How does a binder hold a surface crowded with acidic side chains, with hydrophobic patches in between? Carboxylates need hydrogen bonds or opposite charges to repay their loss of water, while nonpolar groups need a close fit. This site belongs to a phage tail assembly chaperone from Pelagibacterium sp., and the binder is a nanobody. All structures and binding effects here are model predictions, and experiments might disagree.

Target: MTWTPDPSIIITAEQKAGAQQEHAWATLRAERDRLFEETRWLVERHTEELLLGRATTLSASEYADLLAYRQDLRDLPENTIDAAEVVWPEKPEV

Starting nanobody: QVQLVETGGGLVQPGGSLRLSCTASGFTVEHYAMTWYRQAPGKQRELVAVIWSFYSNPNYTDSVRGRFTISRDNTKNMVYLQMNSLKPEDTAVYYCNVSGGDSWGQGTQVTVSS

Modelled complex:
């Protein structure tokens, strides 16, 4: 009686690299979502200030920078070549 | 209507340099992430370089890192790709785009051949 390993339980280097890549993409999306949510209150404040007719805390230029940053976060997965070496958009000073 | 016009391609020898230009119309490039792609014959269009809307570190595909530099001039509504130390594998049609955009220009042919 001879025994050979079941090939279905052997993890290849290719399968391990694929799992690491999927983890890196999941990590990227989770951090992107966190940064996106972290800045939501700034949008809400600006919108409320405008609706109330108050002077806004952010200038129009600062608010445009914030919105551009938030859009870069939305587009980050499609603009990332290697999820292991992410280049993050820089958050503007607001 | 969004339009993108790529220029500056040509025939160069290995080790040479070219500077590609992208003129955008129908939107202002300020506050938009801008990209360069390339498409070699028989291949899918691939992402080469990204410059974020807020001037931060650009991103590059590994094969061009250290050789190519993406930049923008918001006052001229233009994006550039400086290509140094060109190799035969850089031969392709190069396209610029705005992130998320589905309007493509004609592209500019870069041919690196001895």

Numbering runs sequentially along each chain, without an antibody scheme. Replacements are always in the binder, and the baseline is the best design so far.

## Trial 1

Is H31Y + G100R predicted to bind more weakly than the starting baseline, or more strongly?

Result: More weakly, by prediction. In CDR1, tyrosine keeps histidine's packing on target A64 but loses target A68 and the hydrogen bond to D65. In CDR3, arginine trades glycine's backbone bond to target E78 for a salt bridge with D75 and a bond to the R74 backbone. The new charge pair is evidently not enough.

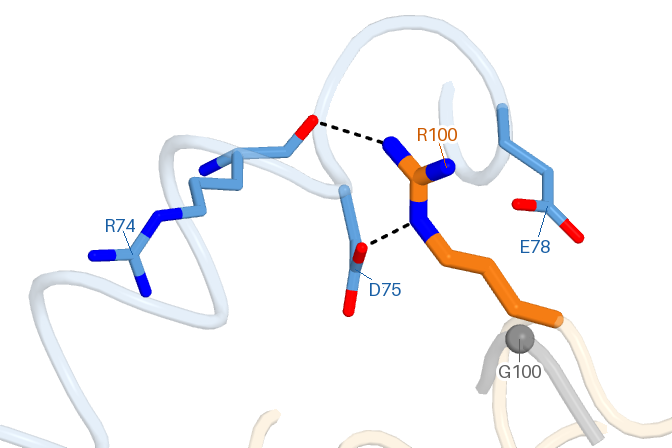
G100R near target R74, D75 and E78, with the old residue gray, the new orange and the target blue. These views use one predicted model apiece and draw its polar contacts as dashes; the text follows the consensus of the predictions, so the two can differ.

## Trial 2

Does H31Y + Y55G do anything to modelled binding?

Result: Yes, it strengthens predicted binding, and this becomes the baseline. Binder Y31 packs on target A64 and A68. Position 55 in CDR2 only grazes target E90 either way, but binder W52 and N57 gain packing on target W88 and V87, respectively. Glycine may let the loop settle closer.

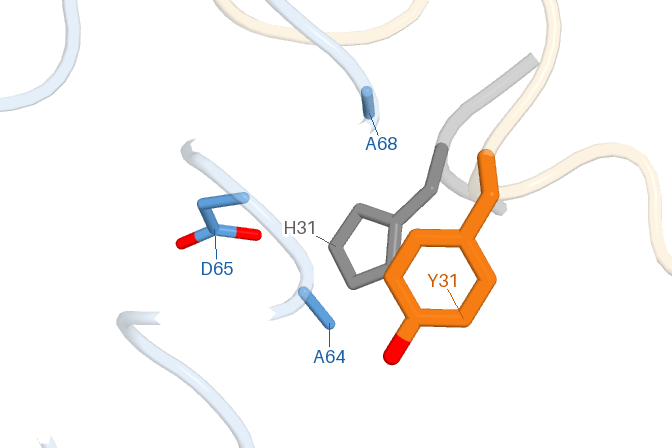
H31Y beside target A64, D65 and A68.

## Trial 3

Would A33L + S99T be worth keeping?

Result: No, predicted binding declines sharply, with no reliable pose. Binder A33 in CDR1 sits just off target D72 and N79, while S99 in CDR3 hydrogen-bonds to target D75, E78 and N79. Larger, branched side chains may crowd this area.

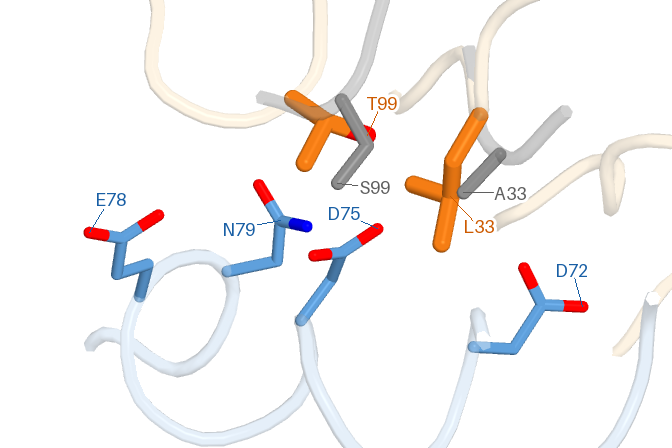
S99T and A33L near target D72, D75, E78 and N79.

## Trial 4

Would T35I + N57T strengthen the predicted grip?

Result: No, the modelled grip weakens. Binder position 35 remains marginal to target N79. In CDR2, threonine keeps asparagine's packing on target V87 but loses its bond to the W88 backbone. Other contacts slip, and binder E30 nears target D65, a possible repulsion.

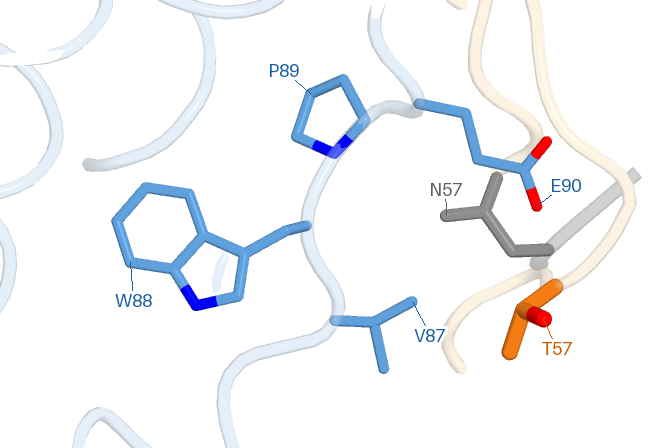
N57T beside target V87 and W88.

## Trial 5

Is V29F + F54G + N57I expected to be a stronger or weaker binder than the baseline?

Result: Much weaker in the model, and posed differently. Binder F54 in CDR2 packs on target D65, E90 and P92; glycine offers just a backbone bond to target D72. Binder position 57 moves from target V87 and W88 to D65, while position 29 in CDR1 makes no lasting contact. The rearrangement obscures each replacement's role.

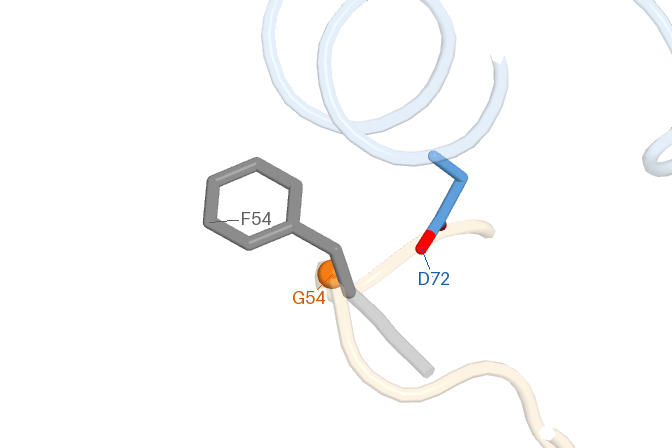
F54G near target D72, with the old binder laid onto the new pose.

## Trial 6

What is the expected outcome of S53Y + S56E + G100V?

Result: Predicted binding is much impaired, and the complex cannot be placed with confidence. Binder S53 in CDR2 bonds to target D72 and the A68 backbone, where tyrosine may not fit. S56E puts an acid near target E90, and G100V may strain the backbone that bonds to target E78.

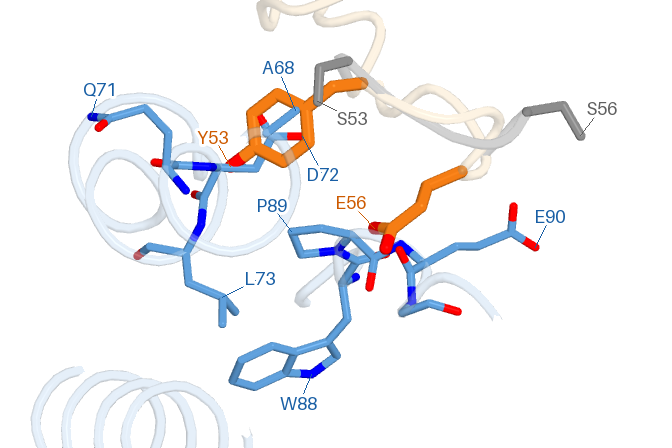
S53Y and S56E laid onto the earlier pose, near target A68, D72 and E90.

## Trial 7

Would A33N + W52F be expected to bind more weakly than the baseline, or more strongly?

Result: Far more weakly, by prediction, with no dependable pose. Binder W52 in CDR2 packs on target D72, L76, N79, W88 and P89 and bonds to the V87 backbone. Phenylalanine is smaller and lacks the indole NH, while asparagine adds bulk near target D72.

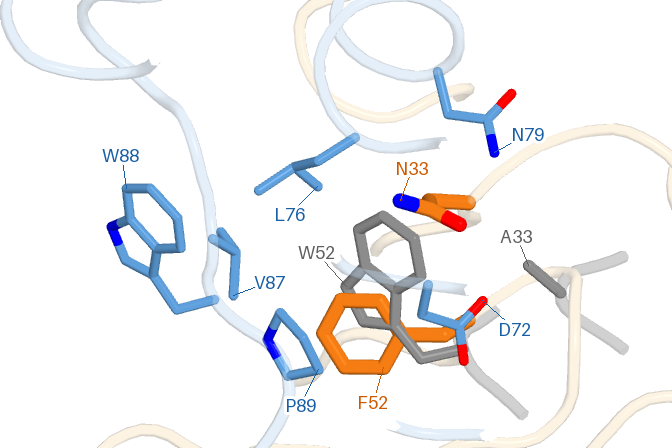
W52F and A33N among target D72, L76, N79, V87, W88 and P89.

## Trial 8

Does P58A + S99A affect computed binding at all?

Result: Not really; it is predicted to be neutral, so the baseline stays. Binder position 58 in CDR2 still only brushes target V87. Alanine gives up all of S99's hydrogen bonds, but binder N59 gains one to the target V87 backbone, and framework R65 pairs with target E85. These may compensate.

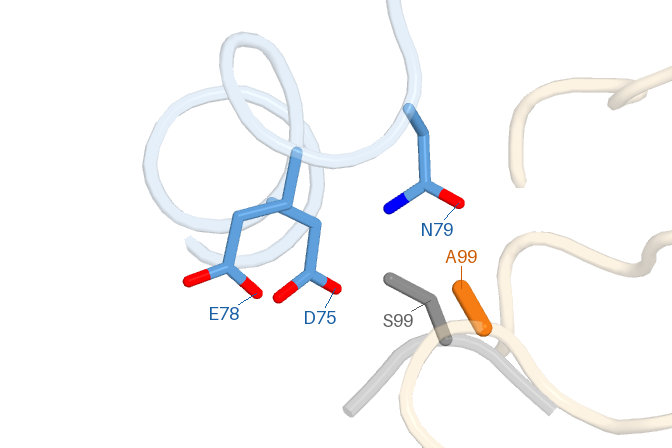
S99A beside target D75, E78 and N79.

## Trial 9

If N59W + S99G were adopted, would predicted binding benefit?

Result: No, computed binding falls steeply and the pose becomes uncertain. Binder N59 in CDR2 rests on target V87, where tryptophan may be too large. Glycine could loosen CDR3; losing the serine hydroxyl alone seems insufficient, given trial 8.

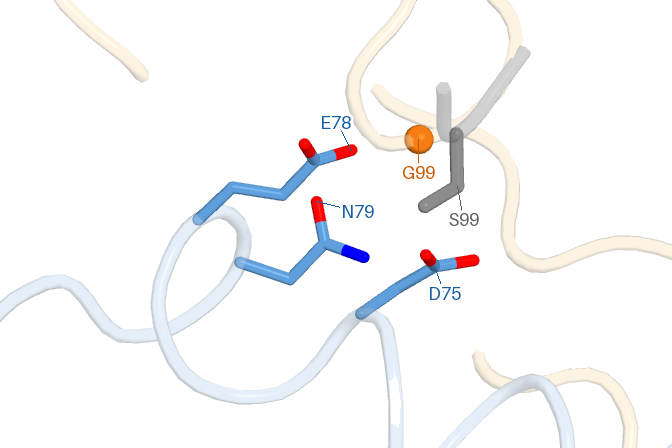
S99G laid onto the earlier pose, beside target D75, E78 and N79.

## Trial 10

Would Y31W + N59Y + S99P tighten the modelled hold?

Result: No, the expected hold is far weaker, without a trustworthy pose. Larger rings now face target A64, A68 and V87, and proline removes the hydroxyl serving target D75, E78 and N79 while restricting the backbone. Any of these could be responsible.

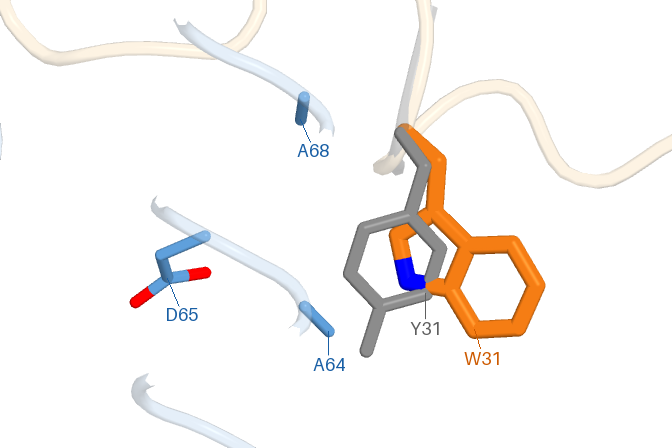
Y31W laid onto the earlier pose, near target A64, D65 and A68.

## Trial 11

Is Y31V + S56R expected to make a stronger or weaker binder?

Result: A much weaker one, by prediction. Valine loses tyrosine's packing on target A64 and A68, probably for lack of reach. Binder position 56 goes from skimming target E90 to a salt bridge with D65, yet binder S53 loses its bond to target A68, and binder F54 leaves target P92.

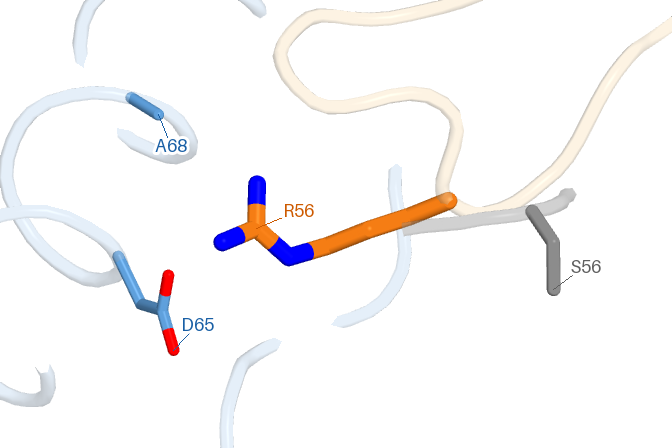
S56R near target D65 and A68, with the old binder laid onto the new pose.

## Trial 12

How should E30R + F54G compare with the baseline?

Result: Predicted binding improves, making this the new baseline. Binder E30 in CDR1 has no stable contact, whereas arginine forms a salt bridge with target D65, a charge reversal suited to this acidic helix. Glycine surrenders the ring's packing on target D65, E90 and P92, perhaps making room, and the binder A33 backbone gains a bond to target D72.

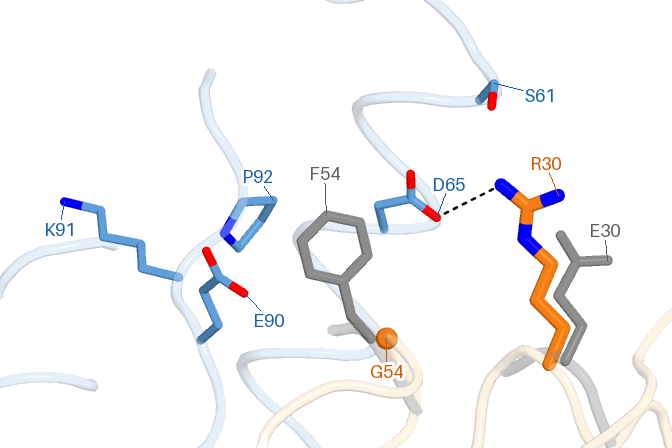
F54G and E30R near target D65, E90 and P92.

## Trial 13

Is G54Y + N57L predicted to bind more weakly or more strongly?

Result: More weakly, in the model. Tyrosine restores packing on target D65, E90 and P92, but leucine loses asparagine's bond to the target W88 backbone and scarcely reaches V87. The extra ring contacts do not rescue the pair.

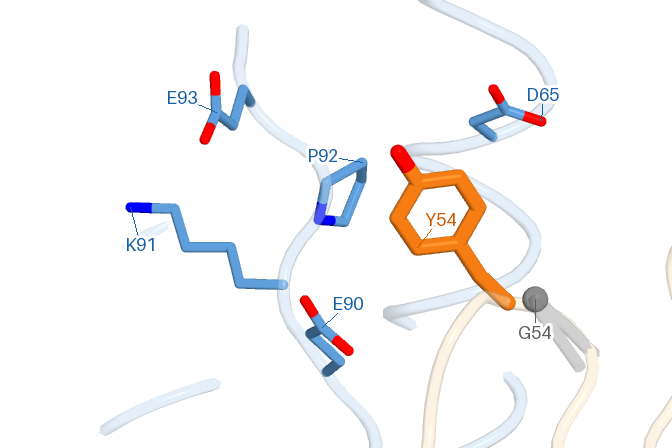
G54Y beside target D65, E90 and P92.

## Trial 14

Does W52L + S53I + N57W change modelled binding?

Result: Yes, it greatly weakens predicted binding. Of W52's partners, leucine retains only target D72 and P89. Isoleucine packs on target A68, Q71 and D72 but lacks serine's side-chain bond to D72, and binder W57 loses the bond to target W88. Binder R30 and Y31 also disengage, suggesting the disturbance spreads.

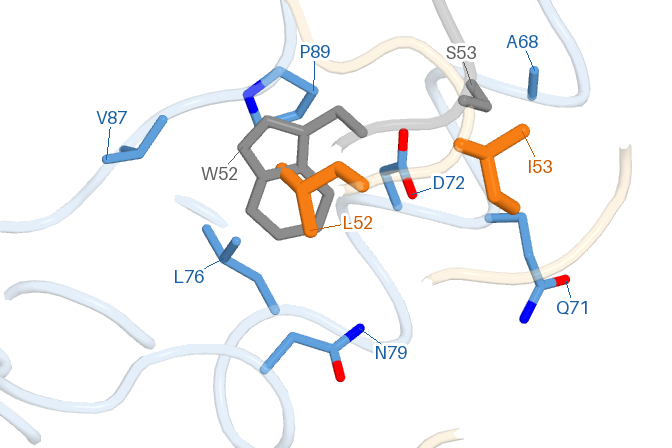
W52L and S53I near target A68, Q71, D72, L76 and P89.

## Trial 15

Would V29F + N57I + G100R be worth keeping?

Result: Yes, modelled binding improves, and the baseline takes all three. Isoleucine trades the bond to target W88 for hydrophobic packing on V87. Binder F29 and R100 make no persistent contact, but binder R30, Y32 and V50 gain packing on target A64, Q71 and I81, respectively. Each replacement appeared in an earlier losing variant, so context seems to matter.

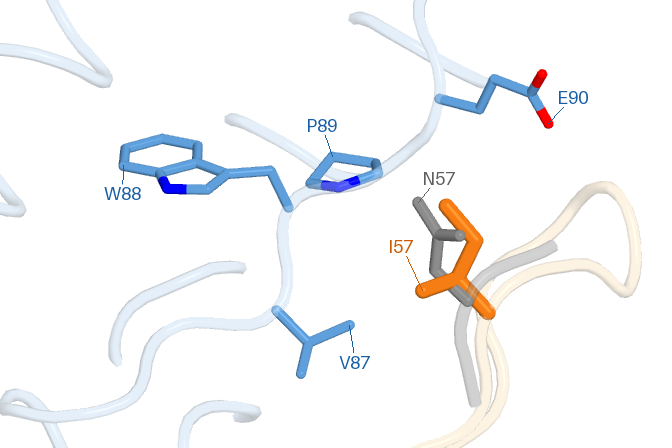
N57I beside target V87 and W88.

## Trial 16

Would W52I + G54H strengthen the predicted grip?

Result: No, the computed grip weakens greatly. Isoleucine keeps only target P89 from tryptophan's network. Histidine adds packing on target D65 and A68 and bonds to D72 and the E90 backbone, apparently too little to replace the indole.

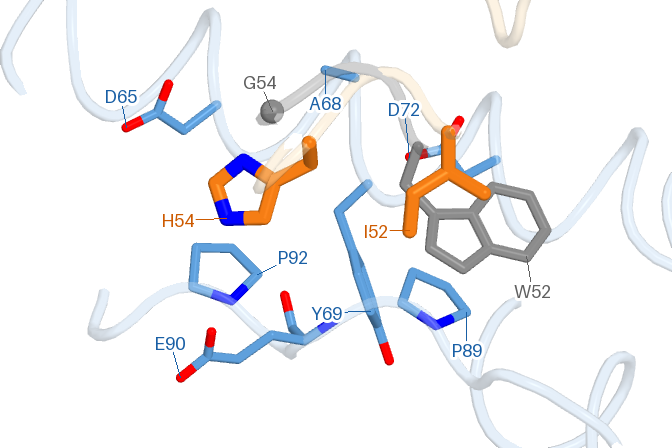
W52I and G54H near target D65, A68, D72, P89 and E90.

## Trial 17

Is Y31H + G54W expected to be stronger or weaker than the baseline?

Result: Weaker, by prediction. Tyrosine packs on target A64, L67 and A68, whereas histidine only skims the helix. Binder W54 reaches target D65, E90 and P92, but binder W52 and I57 lose packing on target W88 and V87, respectively, perhaps because the loop shifts.

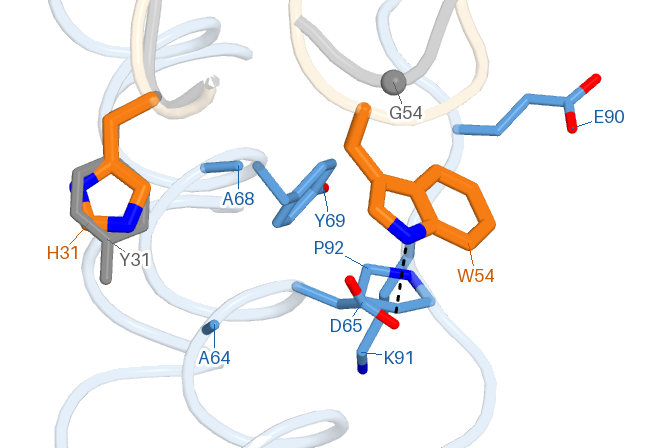
G54W and Y31H near target A64, D65, A68, E90 and P92.

## What the target wants

The best design comes from trial 15 and carries V29F + E30R + H31Y + F54G + Y55G + N57I + G100R. It is predicted to bind far better than the start, with a confidently modelled interface.

Final nanobody: QVQLVETGGGLVQPGGSLRLSCTASGFTFRYYAMTWYRQAPGKQRELVAVIWSGGSIPNYTDSVRGRFTISRDNTKNMVYLQMNSLKPEDTAVYYCNVSRGDSWGQGTQVTVSS

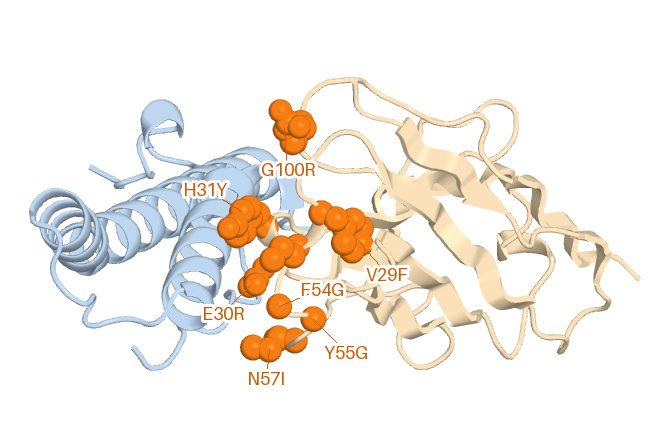
The final complex, target pale blue and binder pale orange, with changed side chains as orange spheres.

The predictions favor tryptophan at binder position 52, spanning the target's helix and loop, beside S53 bonding to target D72. In CDR1 they favor arginine at 30 for target D65 and tyrosine at 31 for target A64, L67 and A68. Hydrophobic binder L47 and V50 cover target I81, and I57 and N59 meet target V87. Small residues are favored at binder positions 33, 54 and 55, and serine or alanine at 99.

They disfavor shrinking binder W52, adding bulk at 33, 53 or 59, and relying on a new salt bridge while existing contacts are lost. Because every trial combines replacements, these single-position preferences remain inferences.